Substitutions in a minibinder against a Neptunomonas YaeQ family protein

The target is a YaeQ family protein from Neptunomonas: MALKPTIYKVELQLVDMNRDIYTGCKLTLALHPSETQERMMVRLMAFGLNYHPGLQFCKGLSATDEADLWEVAPDGQVHHWIEVGQASADRIRKGVSRSPKVSLYAYGRESDIWWSRSQEAFKALPRVEVWQFNNEQTAQLPALVGRNMSITMTITGNEIYLNQNDLQLTLAFERLL

The starting design is a 63-residue minibinder: QQEQFEVLYKALQEQAKNSKGEVKEVFKAFAEALKKNGKDPDVFKLLKKQIKEFLEYLRKQRQ

Predicted structure:
């Protein structure tokens, strides 16, 4: 028997000073039973960093033929394929075959080791960006989680500031590829 | 532009709420300046630039 996903609702106020985007979004996040709250929140970070009206969360871990997020044009074509985590090069190669742009947002304790072992395979692929979040800071993201979240997300330079009530978190990200 | 104003204004208030001392007062001043004059497009553009520079200043102070 498959366990049901847990549904979280997010009211996101996005202040992206790098792209000059200031918008409010009402989002639904489905936490897959095999997914951590940290991974779910990294998906939200990738959403904010790549916001576009056509950007959507996909079925993720339950659908091998879907990204974690993708930006879909009105004609149904995928314009941006987004993965989170320490993805395999084979997984990213699938994204490259289906989209003109692929971005990977790596996180987690061993992401430096993963990158050192994987980077040559990614460098051989066209149209791929690889980013890394600060590991200690992504580990703090579950502190924001509740069934109804109201998050203000401010992006400038290579940092994200997150505010919910009296809690403020900072998340650094850097380009690896 | 009205949505952009409201989103930025709320963000400044949240930053002020979660800040202390002179940093808190700077965010409050940005929020007030936005409220008073932010509907003028040229003023709005200038305030965004100044806020971005202040956030960068704060980042460098943490290093």
């Amino acid at each position: 028997m498959a366990l049901k996903p847990t549904i979280y609702k997010v009211e996101l106020q996005l202040v992206d000073m790098n792209r000059d985007i200031y918008t409010g979004c009402k989002l639904t996040l489905a936490l897959h039973p095999s997914e951590t709250q940290e991974r779910m929140m990294v998906r939200l970070m990738a959403f904010g960093l790549n916001y576009h009206p056509g950007l959507q969360f996909c079925k993720g871990l339950s659908a091998t033929d879907e990204a974690d997020l993708w930006e879909v044009a009105p004609d149904g074509q995928v314009h941006h394929w987004i993965e989170v985590g320490q993805a395999s090069a084979d997984r990213i190669r699938k994204g490259v075959s289906r989209s003109p742009k692929v971005s990977l947002y790596a996180y987690g304790r061993e992401s430096d080791i993963w990158w050192s072992r994987s980077q040559e395979a990614f460098k051989a692929l066209p149209r791929v960006e690889v980013w890394q979040f600060n590991n200690e800071q992504t580990a703090q993201l579950p502190a924001l989680v509740g069934r109804n979240m109201s998050i203000t997300m401010t992006i400038t330079g290579n940092e994200i500031y997150l505010n919910q009530n009296d809690l403020q978190l900072t998340l650094a990200f850097e380009r690896l590829l | 532009q009205q949505e952009q104003f409201e989103v930025l204004y709320k963000a400044l208030q949240e930053q002020a709420k979660n800040s202390k001392g002179e940093v808190k007062e700077v965010f409050k001043a940005f929020a007030e300046a936005l409220k008073k004059n932010g509907k003028d497009p040229d003023v709005f553009k200038l305030l965004k630039k100044q806020i971005k520079e202040f956030l960068e200043y704060l980042r460098k102070q943490r290093q």

Every structure and binding outcome here is a computed prediction, not a measurement.

V7A+R62Y, applied to the starting design, yields a far looser predicted binder. In the starting binder, Val7 on helix 1 rests against target Gln13, Tyr22 and Thr23, while Arg62 on helix 3 forms a salt bridge with target Glu159 and a hydrogen bond with target Tyr161. The mutant cannot be placed reliably on the target. Lost packing or lost charge could each be responsible, and the starting design remains the incumbent, the best design so far.

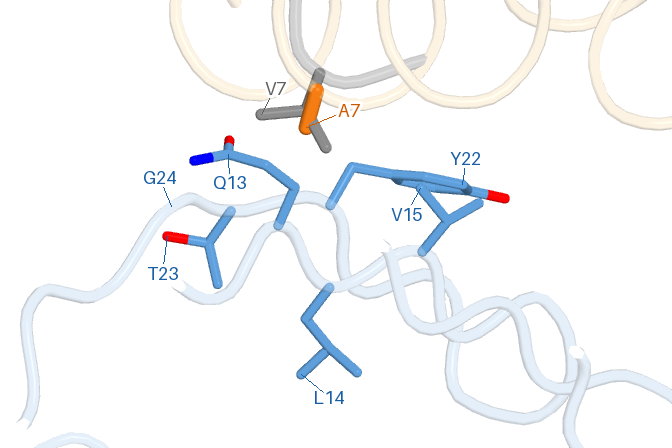
V7A, with the old side chain in gray, the new one in orange, and target residues including Gln13, Tyr22 and Thr23 in blue. In every panel, a dashed line is a polar contact in that particular model; some don't hold up in repeat predictions, and the text doesn't count them.

For N18R+K48W, predicted affinity falls sharply. Binder Asn18 on helix 1 hydrogen-bonds to target Asn163 and the backbone of target Asn165, and binder Lys48 on helix 3 pairs with target Asp20. Arginine may be too long for the former arrangement and tryptophan cannot form a salt bridge, but the mutant gives no dependable complex to check this against.

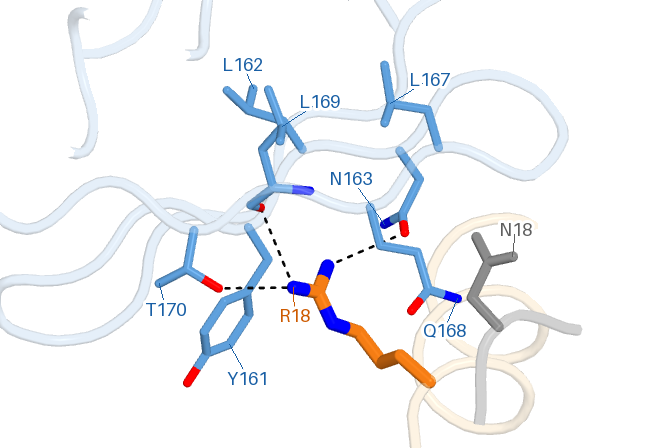
N18R beside target Tyr161, Asn163 and Gln168.

Q4E+K17H is predicted to favor binding. On binder helix 1, Glu4 lies against target Tyr22 as the glutamine does, and His17 replaces a salt bridge to target Asp166 with a hydrogen bond. Binder Glu14 also gains a hydrogen bond to target Thr152. Neither substitution can be credited alone, and both pass into the new incumbent.

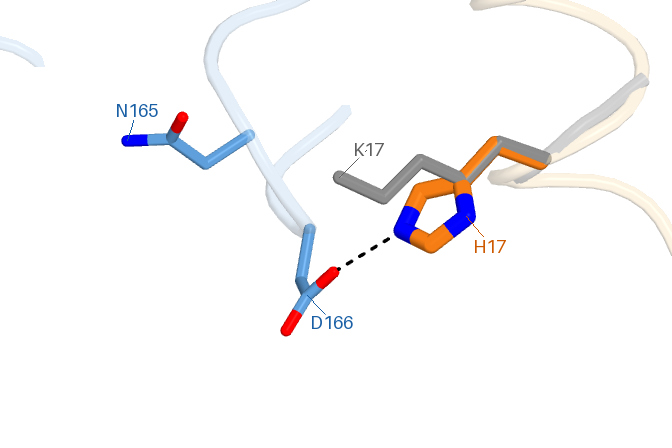
K17H beside target Asn165 and Asp166.

E4A+H17N is probably a worse binder, according to the prediction. Binder Ala4 still touches target Tyr22, but Asn17 loses the bond to target Asp166 and finds no lasting partner. Asparagine may be too short to reach that loop, though the smaller side chain at position 4 could also contribute. The incumbent stays.

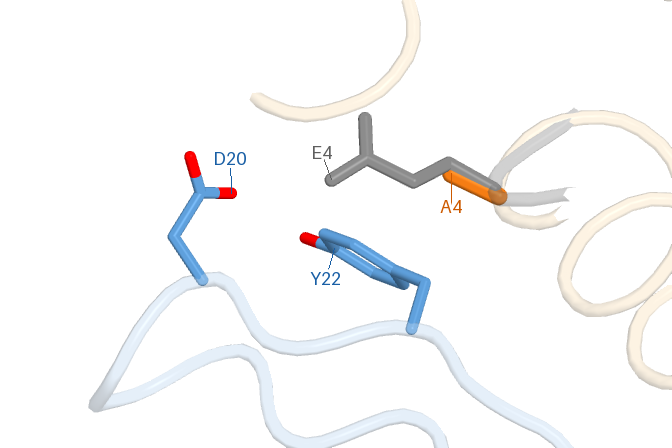
E4A beside target Asp20 and Tyr22.

The binder bearing E4M+E14L is expected to stick about as well as the incumbent. Its Met4 keeps the contact with target Tyr22, and its Leu14 stays against target Asn163 while giving up the hydrogen bond to target Thr152. That bond therefore seems dispensable, unless the methionine compensates. Neither substitution is kept.

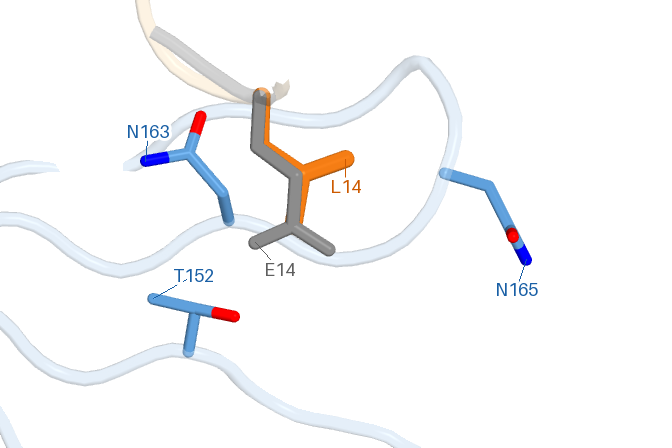
E14L beside target Thr152, Asn163 and Asn165.

For V7M+E14S, the computed result is near parity with the incumbent, which stays. Binder Met7 reaches target Gln13 as well as Tyr22 and Thr23, which the incumbent's valine touches, and binder Ser14 retains target Asn163 but not Thr152. Elsewhere, binder Ala11 meets target Val15, binder Lys10 leaves target Gln13, and binder Glu4 comes near the like charge of target Asp20. These shifts may cancel.

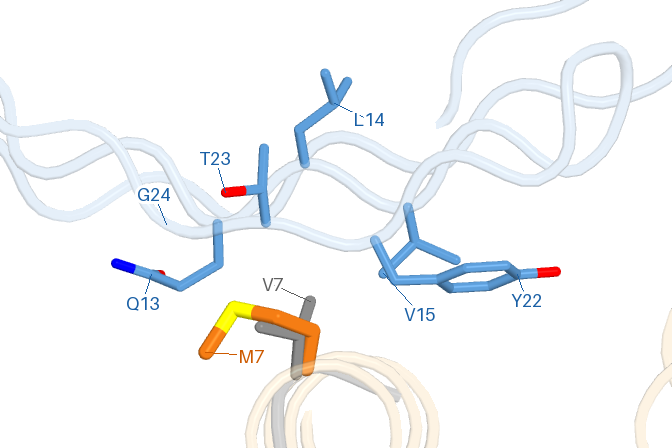
V7M beside target Gln13, Tyr22 and Thr23.

E4W+N18K yields a much looser binder in the prediction and is dropped. With no reliable bound arrangement, the fate of the contact between binder position 4 and target Tyr22 is unknown. A long, positive replacement for binder Asn18 again accompanies a large loss, which suggests that its hydrogen bonds matter, although the bulky tryptophan may share the blame.

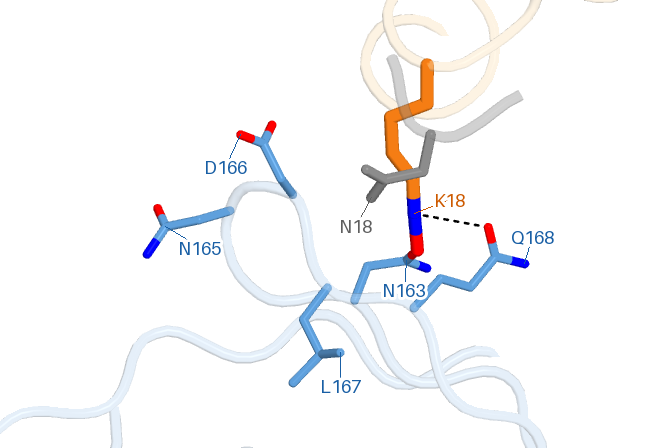
N18K beside target Asn163, Asn165, Asp166 and Gln168.

With F44W+Q50K, modelled affinity rises. Both positions are on binder helix 3. Phe44 has no consistent contact with the target, whereas the larger Trp44 reaches target Tyr22, plausibly covering more of its aromatic ring. Position 50 has no stable target partner as either glutamine or lysine, but an indirect effect remains possible. Both substitutions are carried forward.

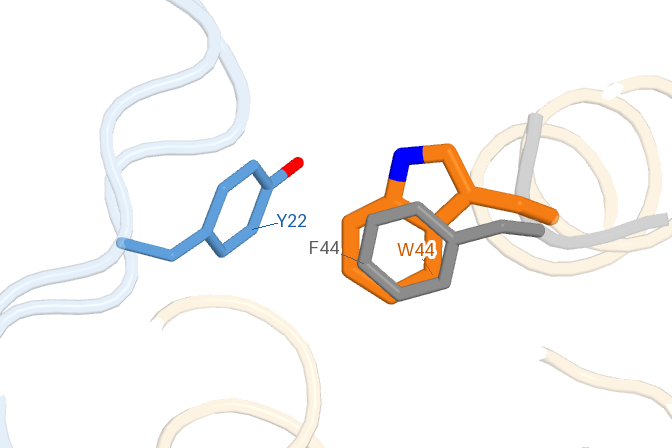
F44W beside target Tyr22.

Applied to this incumbent, L55F+R59K favors predicted binding. On binder helix 3, Leu55 lies against target Thr156 and Tyr161, with a backbone hydrogen bond to the tyrosine. Phe55 lacks that bond but extends the packing to target Thr154, and a flat ring may suit this strand surface. Binder Lys59 stays against target Glu159, like the arginine, and adds a hydrogen bond to target Asn158. The pair joins the incumbent.

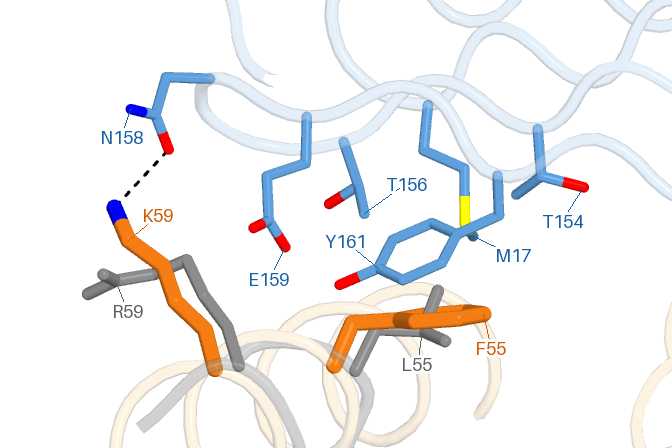
L55F+R59K beside target Thr154, Thr156, Asn158, Glu159 and Tyr161.

The prediction marks E4V+A11H as probably a far worse binder. Ala11 on binder helix 1 only grazes target Val15, Thr152 and Thr154, while His11 presses against them and hydrogen-bonds to Thr154. Binder Val4 still meets target Tyr22, but binder Glu3 loses its hydrogen bond to target Thr23. The added contacts do not explain the loss; perhaps histidine crowds a close approach between helix and strands. The mutant is discarded.

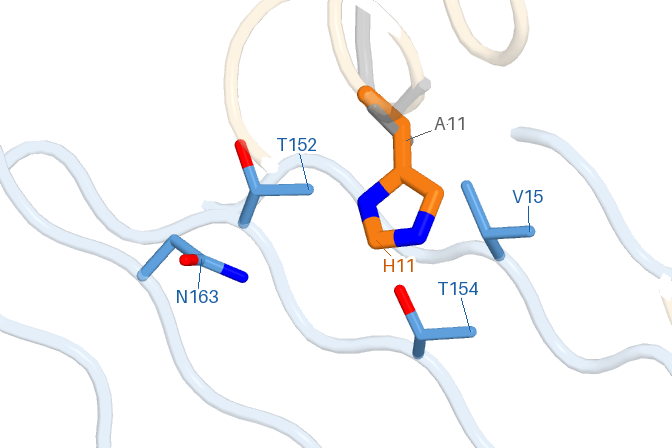
A11H beside target Val15, Thr152 and Thr154.

The binder bearing L8E+F55L is expected to stick far worse than the incumbent, and is set aside. Leu8 on binder helix 1 lightly brushes target Val15, and binder Phe55 covers target Thr154, Thr156 and Tyr161, but the mutant has no trustworthy placement. Since earlier designs dock with Leu55, a charge beside the nonpolar valine is the likelier problem, though the effects are not separated.

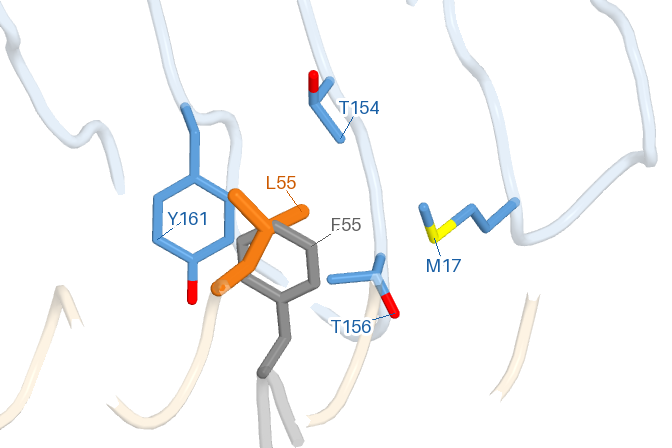
F55L beside target Met17, Thr154, Thr156 and Tyr161.

For E14A+E25A, computed binding shows a gain over the incumbent. Binder Ala14 keeps touching target Asn163 without the hydrogen bond to target Thr152, and binder Leu8 settles against target Val15. Position 25, on binder helix 2, makes no persistent target contact before or after. Closer packing or reduced negative charge near an acidic site might account for the gain. Both alanines are kept.

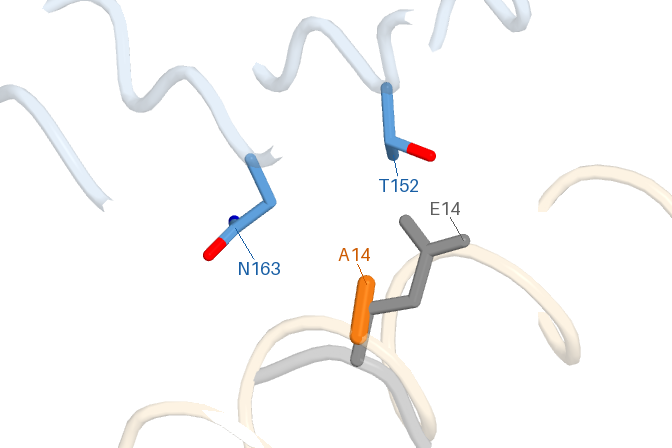
E14A beside target Thr152 and Asn163.

E4Q+W44F yields a binder predicted to be about equivalent to the incumbent, which stays. Both substitutions restore starting residues. Binder Gln4 keeps the contact with target Tyr22, Phe44 loses it, and binder Glu3 comes to rest on target Thr23. The level result cautions against crediting the earlier gain to Trp44 alone.

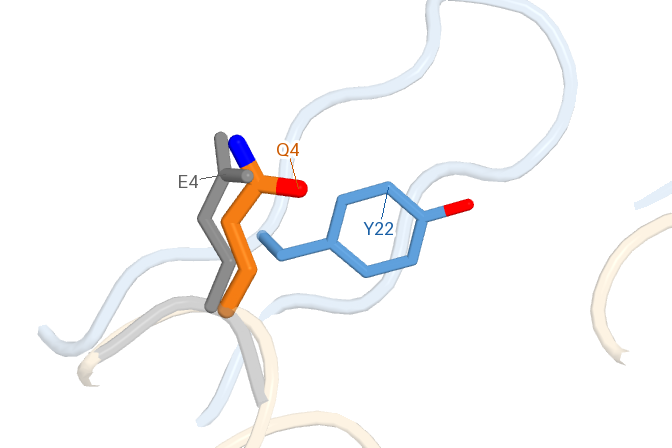
E4Q beside target Tyr22.

For N18Q+K52L, predicted affinity falls. Binder Gln18 hydrogen-bonds to the backbone of target Asp166 in place of target Asn163 and Asn165, while Leu52 on binder helix 3 touches target Met17 as the lysine does. Binder Gln15 picks up a bond to target Asn163, and binder Leu8 slips off target Val15. Even one extra methylene at position 18 may disturb the fit. Neither substitution is kept.

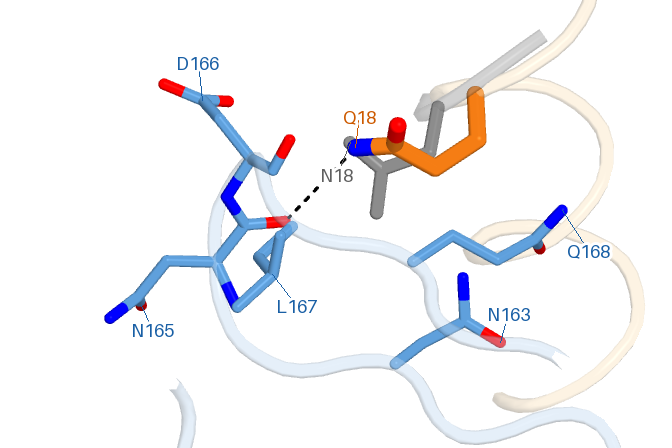
N18Q beside target Asn163, Asn165, Asp166 and Gln168.

L8I+K52Q is roughly neutral for modelled binding. Binder Ile8 holds target Tyr22 but loses Val15, and binder Gln52 adds a hydrogen bond to target Thr156 while staying on Met17. Binder Lys48 trades its packing against target Tyr22 for a bond to the backbone of target Met17. The exchanges appear to balance, and the incumbent stands.

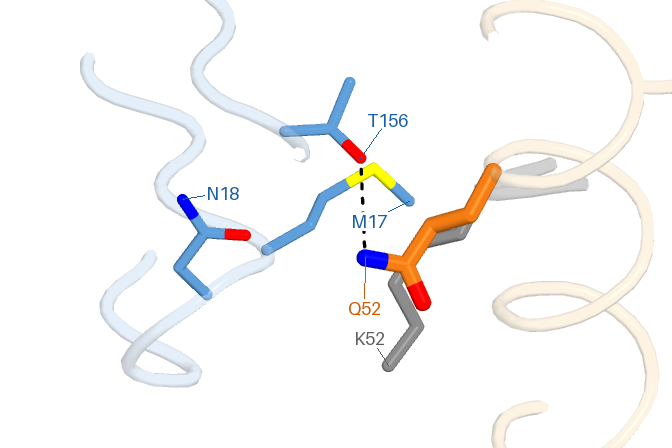
K52Q beside target Met17 and Thr156.

N18G+F55S is probably a much worse binder, by the prediction. Binder Gly18 loses the asparagine's hydrogen bonds, and binder Ser55 scarcely reaches target Thr156 and Tyr161. Binder Lys10 and Gln15 also let go of target Gln13 and Gln168, respectively. New contacts from binder Ala14 to target Thr152 and from binder Lys52 to the backbone of target Met17 apparently cannot compensate, and the mutant is dropped.

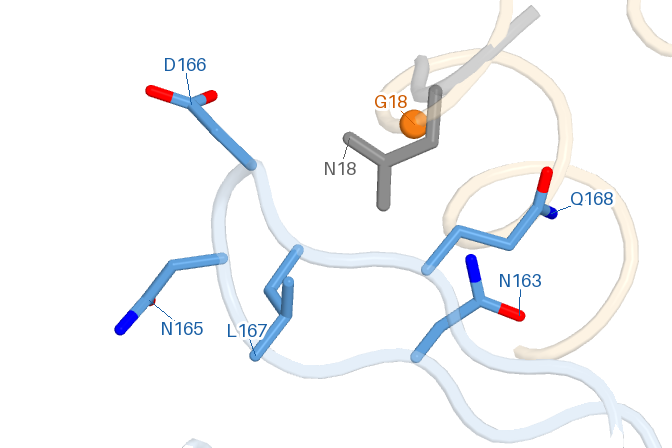
N18G beside target Asn163, Asp166 and Gln168.

The best design overall carries Q4E+E14A+K17H+E25A+F44W+Q50K+L55F+R59K. Its interface is modelled with confidence, and it is predicted to bind far better than the start. Its sequence is: QQEEFEVLYKALQAQAHNSKGEVKAVFKAFAEALKKNGKDPDVWKLLKKKIKEFFEYLKKQRQ

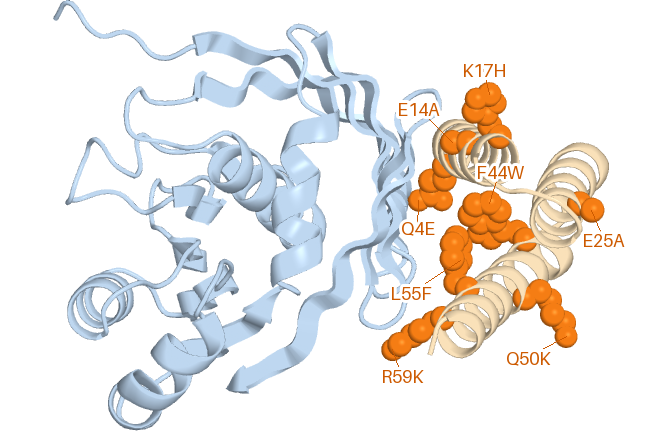
The final complex, with the target in pale blue, the binder in pale orange and the side chains that differ from the start as orange spheres.

The predictions favor a binder that lays helices 1 and 3 across the target's strands, although paired substitutions make each positional preference an inference. The clearest is for binder Asn18, whose short amide bonds to target Asn163 and the Asn165 backbone. Next come an aromatic ring at binder position 55, over target Thr154, Thr156 and Tyr161, and a side chain at 17 that can bond to target Asp166. The favored binder also has nonpolar residues at 7 and 8 near target Tyr22, alanines at 11 and 14, and positive residues at 48, 59 and 62 facing target Asp20 and Glu159. Binder positions 4, 14, 44 and 52 tolerate some variety. The predictions argue against replacing Asn18, shrinking 7 or 55, charging 8, enlarging 11, or removing the salt bridges made by 48 and 62.